# Reading a minibinder's interface with a restriction endonuclease

The surface covered here is a patch of helices, strands and loops on a Lysinibacillus restriction endonuclease, possibly one domain of the enzyme. The binder is a 91-residue miniprotein. Every structure and binding effect below is computed, not measured.

Target sequence: MYLQEKRWANPVSRPDIQAFVGSLVAFKENKGIFITTSRFTKEAIEYSESIDRSLILIDGMKLTELMFLYNVGVSNVQSVQ

Starting binder: MIEDLPLSEFDKKIILVALSIFFGPDFPKKVKEKKITLEEILKKLKEKGVLNLEPSFKDENGNPRFAFPFDNEEKIKKVLKEILEELEENQ

Co-folded model of the target and the binder:
Amino acid sequence: MYLQEKRWANPVSRPDIQAFVGSLVAFKENKGIFITTSRFTKEAIEYSESIDRSLILIDGMKLTELMFLYNVGVSNVQSVQ
Amino acid sequence: MIEDLPLSEFDKKIILVALSIFFGPDFPKKVKEKKITLEEILKKLKEKGVLNLEPSFKDENGNPRFAFPFDNEEKIKKVLKEILEELEENQ
Repeated sequence: MYLQEKRWANPVSRPDIQAFVGSLVAFKENKGIFITTSRFTKEAIEYSESIDRSLILIDGMKLTELMFLYNVGVSNVQSVQ
Repeated sequence: MIEDLPLSEFDKKIILVALSIFFGPDFPKKVKEKKITLEEILKKLKEKGVLNLEPSFKDENGNPRFAFPFDNEEKIKKVLKEILEELEENQ
């Protein structure tokens, strides 16, 4: 219930990815993972692919899939035995 | 105090998914089986300089975002393995 109030409805835009790239530069890192419960705009995806950093982008659909596969947040239902 | 990571339970689940990308899909199960809290793992990762949570976790509107800057995923895997071994020995 509390988690449902933390939804990120707005798509992640190119400026959002640019801010994250700025953080990578500040930490002198070449790789990063960006996770959202929403989605990425086409411009954000294209930008992430055009830069000299390796970014893994995980949208809400993929995040939900990974949570299910990794038994994160659903384990109590899965343990019916 | 060891509460220097103000993360919601949902934020912790997202971070656990991110760590499982590197350590493998069995990582959340291994953590539960060893009775190690996610907070303990995150604290150790921060101490070893592998994880920086503070600048990347909020947008301009205060909404949480999860970004893990990393340079070498083999280093992250090694550090996670070391942390799990250290925490297991203390149990």

Residues belong to the binder unless marked as the target's.

## Candidate 1

The starting design has no reliably modelled placement on the target. What follows from changing Val17 to Glu and Ser20 to Asp in helix 1, with Phe66 to Trp and Pro69 to Leu in the strand?

The candidate is inferior by the score and is dropped. Its placement is also uncertain, so contacts offer no explanation.

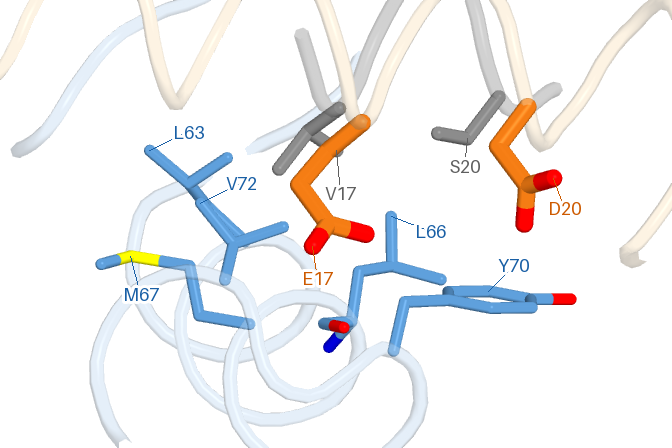
Val17 to Glu and Ser20 to Asp near target Leu66, Tyr70 and Val72, with old side chains gray, new ones orange and target residues blue. These views use one predicted model apiece and draw its polar contacts as dashes; a bond that most other predictions lack is treated as absent in the text.

## Candidate 2

How does the still unplaced starting design respond to Ile14 to Leu in helix 1, Pro64 to Ala in a loop, and Phe66 to Tyr?

These mutations are predicted to impair binding and are discarded. There is again no dependable interface to interpret.

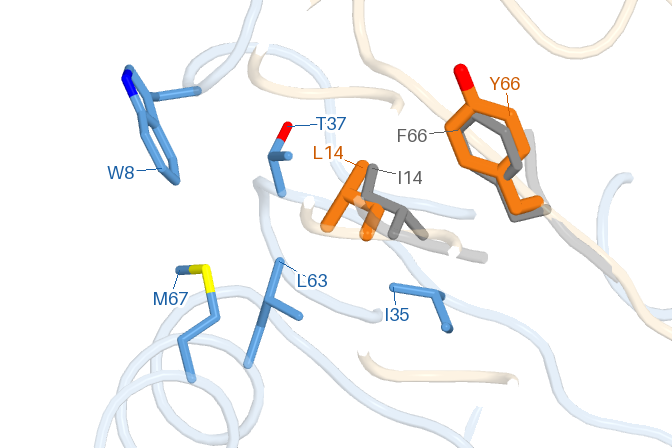
Ile14 to Leu and Phe66 to Tyr near target Ile35, Thr37 and Leu63.

## Candidate 3

What happens when the starting design takes Phe70 to Tyr in the strand and Asp71 to Asn in the next loop?

The pair is predicted to strengthen binding greatly, giving the best design so far. Tyr70 pairs its backbone with target Lys31 and rests against target residues 31–33. Asn71 hydrogen-bonds to target Glu29 and the backbones of target Lys28 and Asn30. Removing a negative charge beside a glutamate plausibly helps, though neither mutation is tested alone.

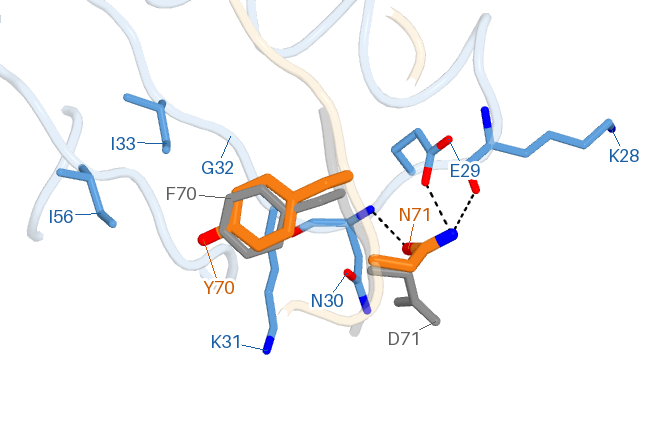
Phe70 to Tyr and Asp71 to Asn beside target Lys28 through Ile33.

## Candidate 4

Phe22 and Phe68 touch target Ile33, Arg65 forms a salt bridge with target Asp16, and Phe68 and Tyr70 pair with the target's strand. What comes of Phe22 to Ile, Arg65 to His, Phe68 to His and Tyr70 to Lys?

The set is predicted to destabilize the complex severely and is rejected. No reliable placement remains, perhaps because aromatic packing and the salt bridge are disturbed together.

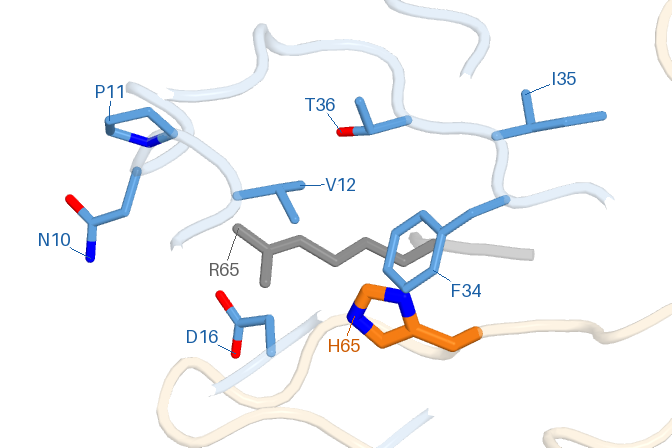
Arg65 to His, laid onto the earlier design's pose, near target Val12, Asp16 and Phe34.

## Candidate 5

In helix 1, Leu16 touches target Val72 and Ile21 touches target Ile33. How do Leu16 to Glu and Ile21 to Leu fare?

They are predicted to weaken binding and are not kept. Both contacts persist and Leu53 gains target Ser23 and Phe27, but Pro69 leaves target Leu24 and Asn71 loses a hydrogen bond to target Glu29. A charge against nonpolar valine may be costly.

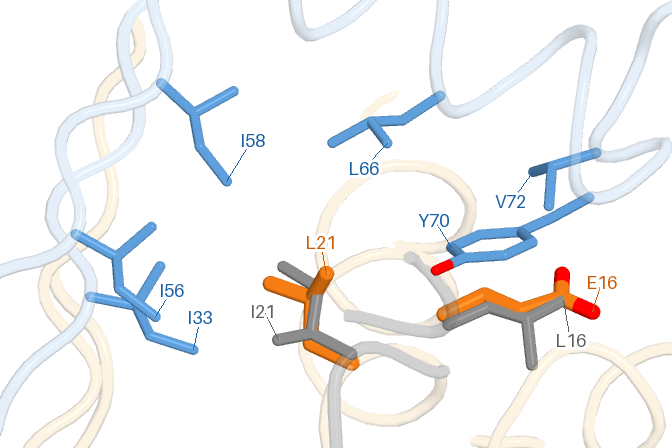
Ile21 to Leu and Leu16 to Glu near target Ile33, Tyr70 and Val72.

## Candidate 6

Ile14 contacts target Ile35 and Leu63, and Phe66 pairs with the backbone of target Ile35. What if Ile14 to Leu and Phe66 to His join Ile21 to Thr and Arg65 to Met, at the positions touching target Ile33 and Asp16?

Predicted binding diminishes sharply, and the candidate is dropped. Its position on the target becomes uncertain. Methionine cannot form the salt bridge and threonine offers less nonpolar surface, so either may contribute.

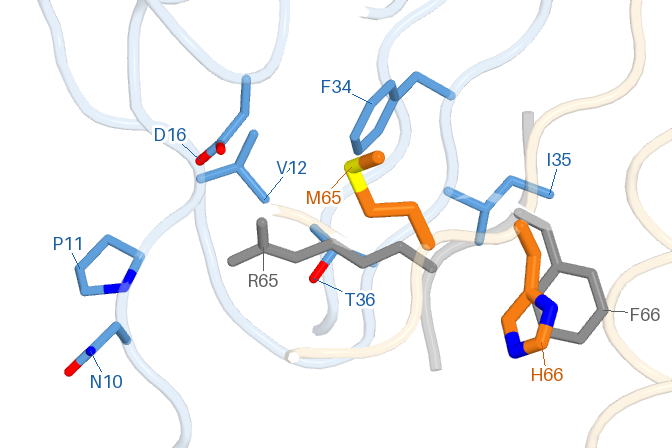
Arg65 to Met and Phe66 to His near target Asp16, Phe34 and Ile35.

## Candidate 7

Loop residue Glu54 grazes target Phe27, Phe66 pairs with target Ile35, and Pro69 touches target Leu24 and Glu29. What do Glu54 to Ile, Phe66 to Tyr and Pro69 to Ala do?

They are predicted to improve binding, making this the best design so far. Ile54 nestles against target Phe20, Ser23 and Phe27, an aromatic patch that probably suits a nonpolar side chain. Tyr66 retains the pairing, Ala69 keeps only target Glu29, and Phe10 leaves target Met67.

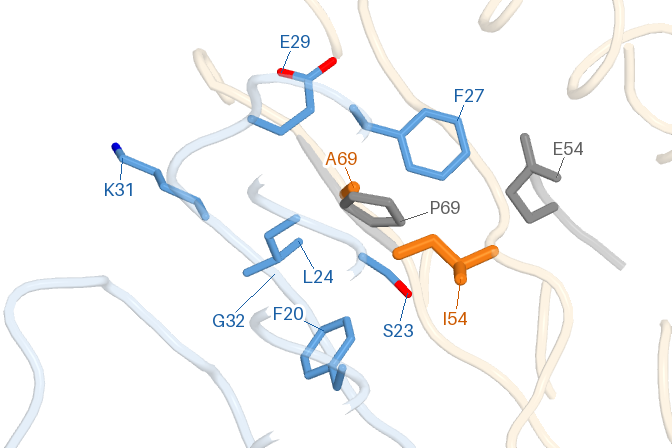
Pro69 to Ala and Glu54 to Ile near target Phe20, Phe27 and Glu29.

## Candidate 8

Leu16 and Ile21 still touch target Val72 and Ile33, while Ile41 in helix 3 has no lasting target contact. What results from Leu16 to Glu, Ile21 to Leu and Ile41 to Val?

By the score this candidate is inferior, so it is set aside. The mutated positions keep their contacts unchanged, leaving the charge at 16 a suspect only.

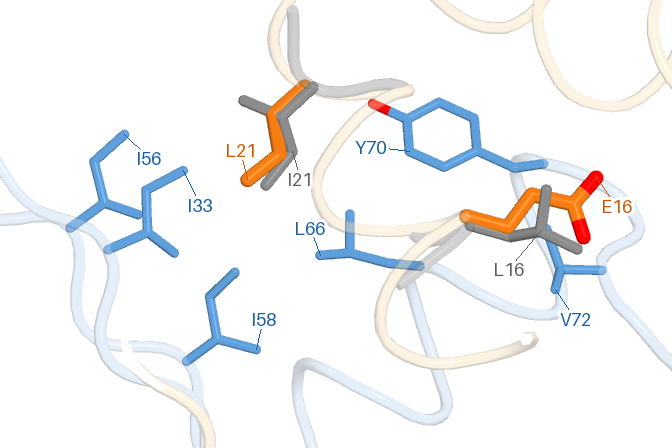
Ile21 to Leu and Leu16 to Glu with target Ile33, Leu66 and Val72.

## Candidate 9

Ser20 lies against target Tyr70, and loop residue Glu60 against target Asn10. What is the effect of Ser20 to Asp with Glu60 to Tyr?

A large loss of binding strength is predicted, and neither is kept. Asp20 still meets target Tyr70, while Tyr60 finds no consistent partner. The lost loop contact or a charge beside the ring could be responsible.

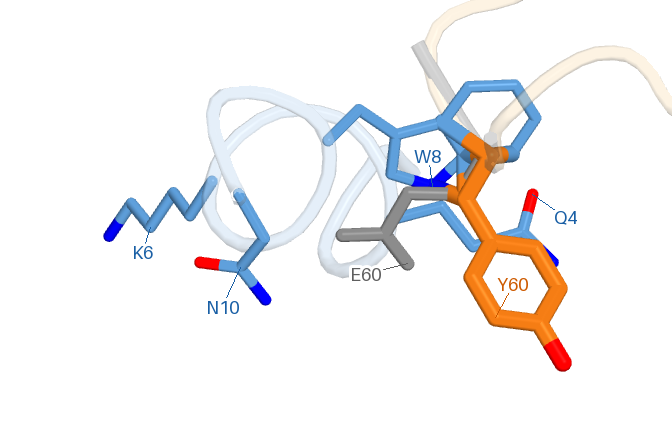
Glu60 to Tyr near target Lys6, Trp8 and Asn10.

## Candidate 10

Lys13 in helix 1 touches target Val72 and Gly73, while Lys32 in helix 2 has no regular partner. How do Lys13 to Arg and Lys32 to Arg compare?

Predicted binding is essentially unchanged, so the best design so far stands. Arg13 keeps the same neighbors. Arg32 hydrogen-bonds to the backbone of target Asn71, without evident benefit.

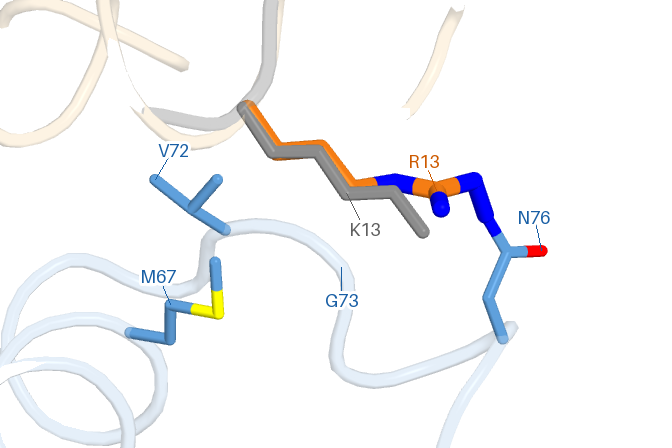
Lys13 to Arg near target Met67, Val72 and Gly73.

## Candidate 11

Val17 sits among target Leu63, Leu66, Met67, Tyr70 and Val72. Binder Tyr70 lies along the target's strand, and Glu73 in helix 4 forms a salt bridge with target Lys31. What follows from Val17 to Thr, Tyr70 to Gly and Glu73 to Trp?

The complex is predicted to be greatly destabilized, and the set is rejected. The binder shifts, with Thr17 retaining only target Leu66 and Tyr70. Gly70 trades its strand contacts for a backbone bond to target Glu29, and Trp73 trades the salt bridge for packing on target Lys31, Ile33 and Ile56. Several anchors probably loosen at once.

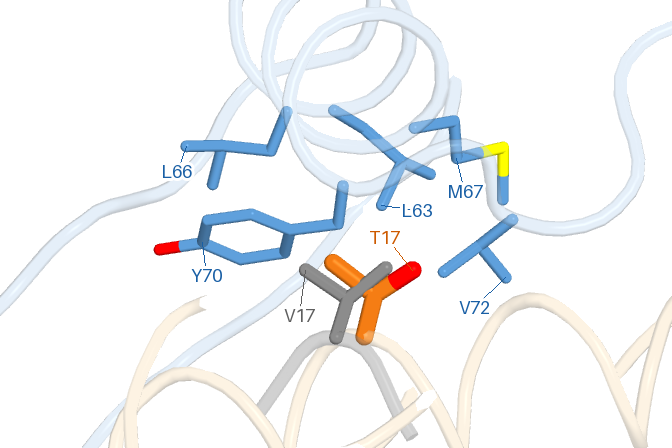
Val17 to Thr among target Leu63, Leu66, Met67, Tyr70 and Val72.

## Candidate 12

Ser20 touches target Tyr70, while in the loop Phe57 brushes target Ser23 and Pro64 meets target Thr37. How do Ser20 to Lys, Phe57 to Asn and Pro64 to Leu perform?

They are predicted to impair binding heavily and are discarded. The model cannot place the binder reliably. Crowding at 20 or a more flexible loop are possible causes.

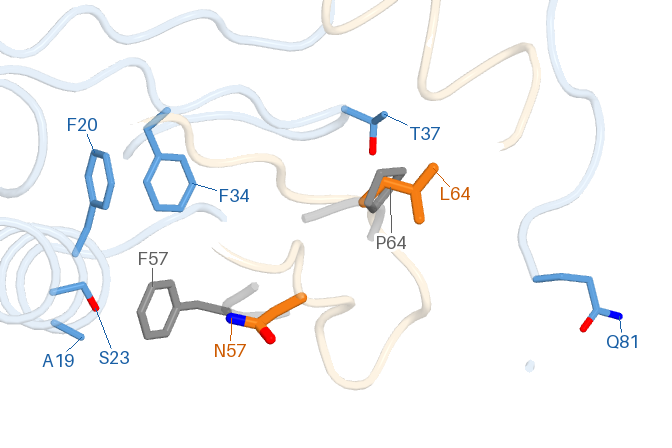
Pro64 to Leu and Phe57 to Asn near target Ser23, Phe34 and Thr37.

## Candidate 13

Phe57, Glu60, Tyr66 and Glu73 meet target Ser23, Asn10, Ile35 and Lys31, respectively. What about Phe57 to Met, Glu60 to Asp, Tyr66 to Phe and Glu73 to Lys?

The score hardly moves, and nothing is carried forward. Met57 and Lys73 lose their partners, Asp60 only grazes target Asn10, Phe66 keeps the pairing, and Phe10 regains target Met67. The salt bridge at 73 seems dispensable, unless gains mask its loss.

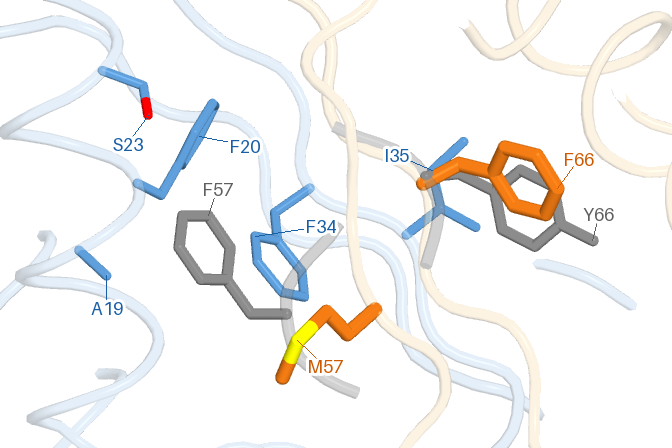
Tyr66 to Phe and Phe57 to Met near target Ser23, Phe34 and Ile35.

## Candidate 14

Ser20 touches target Tyr70, Ile54 the aromatic patch, Phe68 target Ile33, and Glu73 target Lys31. What do Ser20 to Pro, Ile54 to Val, Phe68 to Val and Glu73 to Arg bring?

Binding is predicted to weaken drastically, so the candidate is dropped. It has no trustworthy placement. Proline may distort helix 1, and the smaller valines may leave gaps.

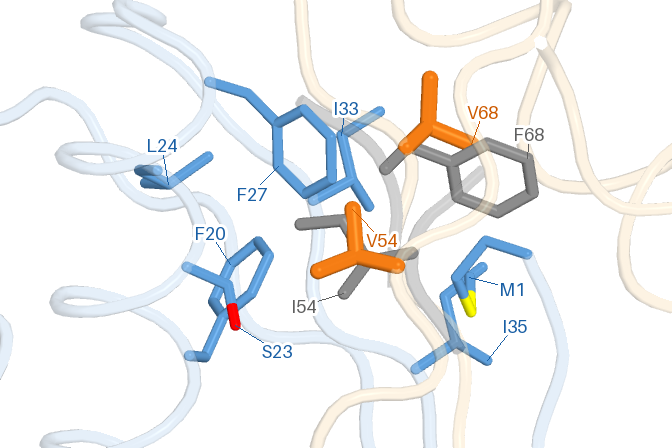
Phe68 to Val and Ile54 to Val near target Phe20, Phe27 and Ile33.

## Candidate 15

Loop residue Asp59 touches target Asn10, and strand residue Ala67 touches target Phe20. What happens when Asp59 to Glu and Ala67 to Gly accompany Lys13 to Arg, beside target Val72, and Lys32 to Arg, which has had no steady partner?

The combination is predicted to boost binding and becomes the best design so far. Arg13 keeps its contacts, Arg32 grazes target Asn71, and Glu59 loses its partner. Gly67 brushes target Phe20 and Ile33, while Phe57 gains target Phe34. The arginines alone made little difference, which points to 59 or 67, perhaps through a loop adjustment.

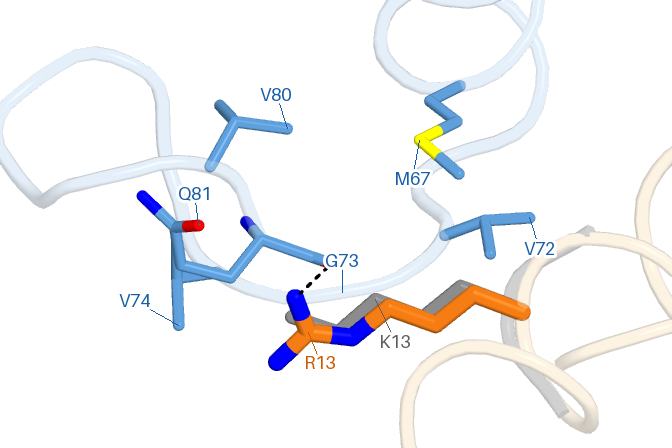
Lys13 to Arg near target Val72, Gly73 and Val80.

## Candidate 16

Ile21 contacts target Ile33, and Glu39 in helix 3 has no lasting target contact. How do Ile21 to Leu and Glu39 to Ile fare?

Superior by the score, this becomes the best design so far. Leu21 now meets target Tyr70. Ile39 has no steady contact, but Lys12 hydrogen-bonds to the backbone of target Val80, Leu38 packs against that valine, and Thr37 reaches target Gln81. Engaging the target's tail may explain the gain. Leu21's earlier losses both came alongside Glu16.

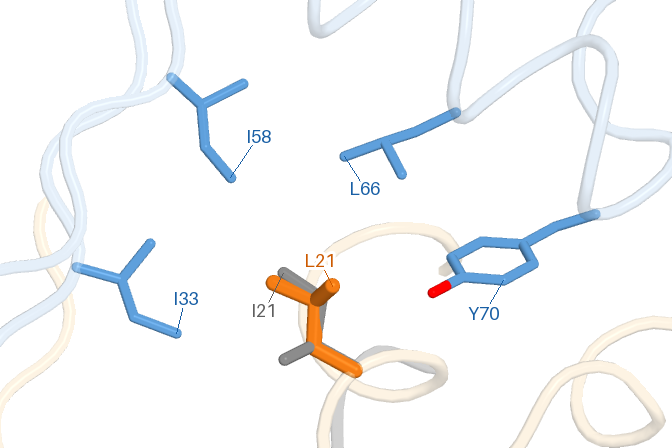
Ile21 to Leu near target Ile33, Leu66 and Tyr70.

## Candidate 17

Leu16 now touches target Val72 and Val80, while loop residue Leu51 has no regular partner. What results from Leu16 to Glu with Leu51 to Met?

The pair is predicted to diminish binding and is not kept. Glu16 retains only target Val72, and Met51 stays unengaged. Lys12 and Thr37 release the target's tail, and Val17 leaves target Tyr70. Every candidate with Glu16 loses ground, suggesting that this spot prefers a nonpolar residue.

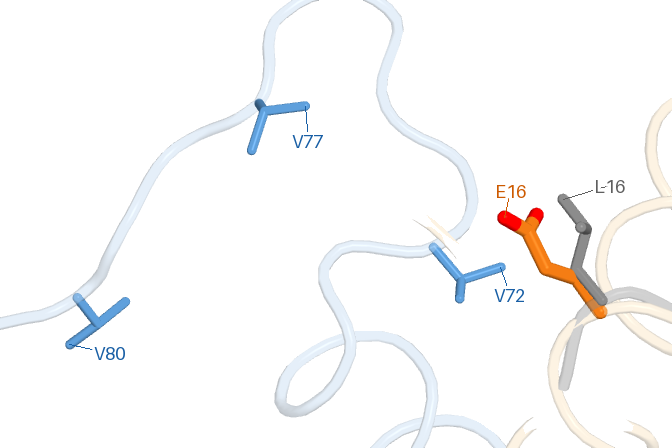
Leu16 to Glu near target Val72, Val77 and Val80.

## What this target wants from a binder

Candidate 16 is the best overall, far superior to the start by the score and with a confidently predicted interface.

Final binder: MIEDLPLSEFDKRIILVALSLFFGPDFPKKVREKKITLIEILKKLKEKGVLNLIPSFKEENGNPRYGFAYNNEEKIKKVLKEILEELEENQ

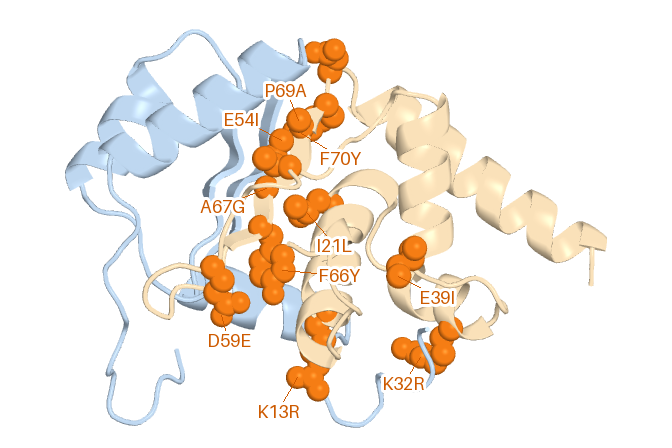
The final complex, with the target pale blue, the binder pale orange and side chains that differ from the start as orange spheres.

The predictions favor a binder strand paired with target residues 31–35, carrying aromatic residues at 66, 68 and 70. They favor Arg65 opposite target Asp16 at one end and neutral, hydrogen-bonding Asn71 beside target Glu29 at the other.

In helix 1, they favor nonpolar residues at 14, 16, 17 and 21 against target Leu63, Leu66, Met67, Tyr70 and Val72, with small Ser20 alongside. Nonpolar Ile54 suits target Phe20 and Phe27, while Lys12, Thr37 and Leu38 hold the target's tail.

They disfavor glutamate at 16, polar residues at 17, charge or proline at 20, and losing Arg65 or the large aromatics at 68 and 70. Every candidate combines mutations, so each single-position preference remains an inference.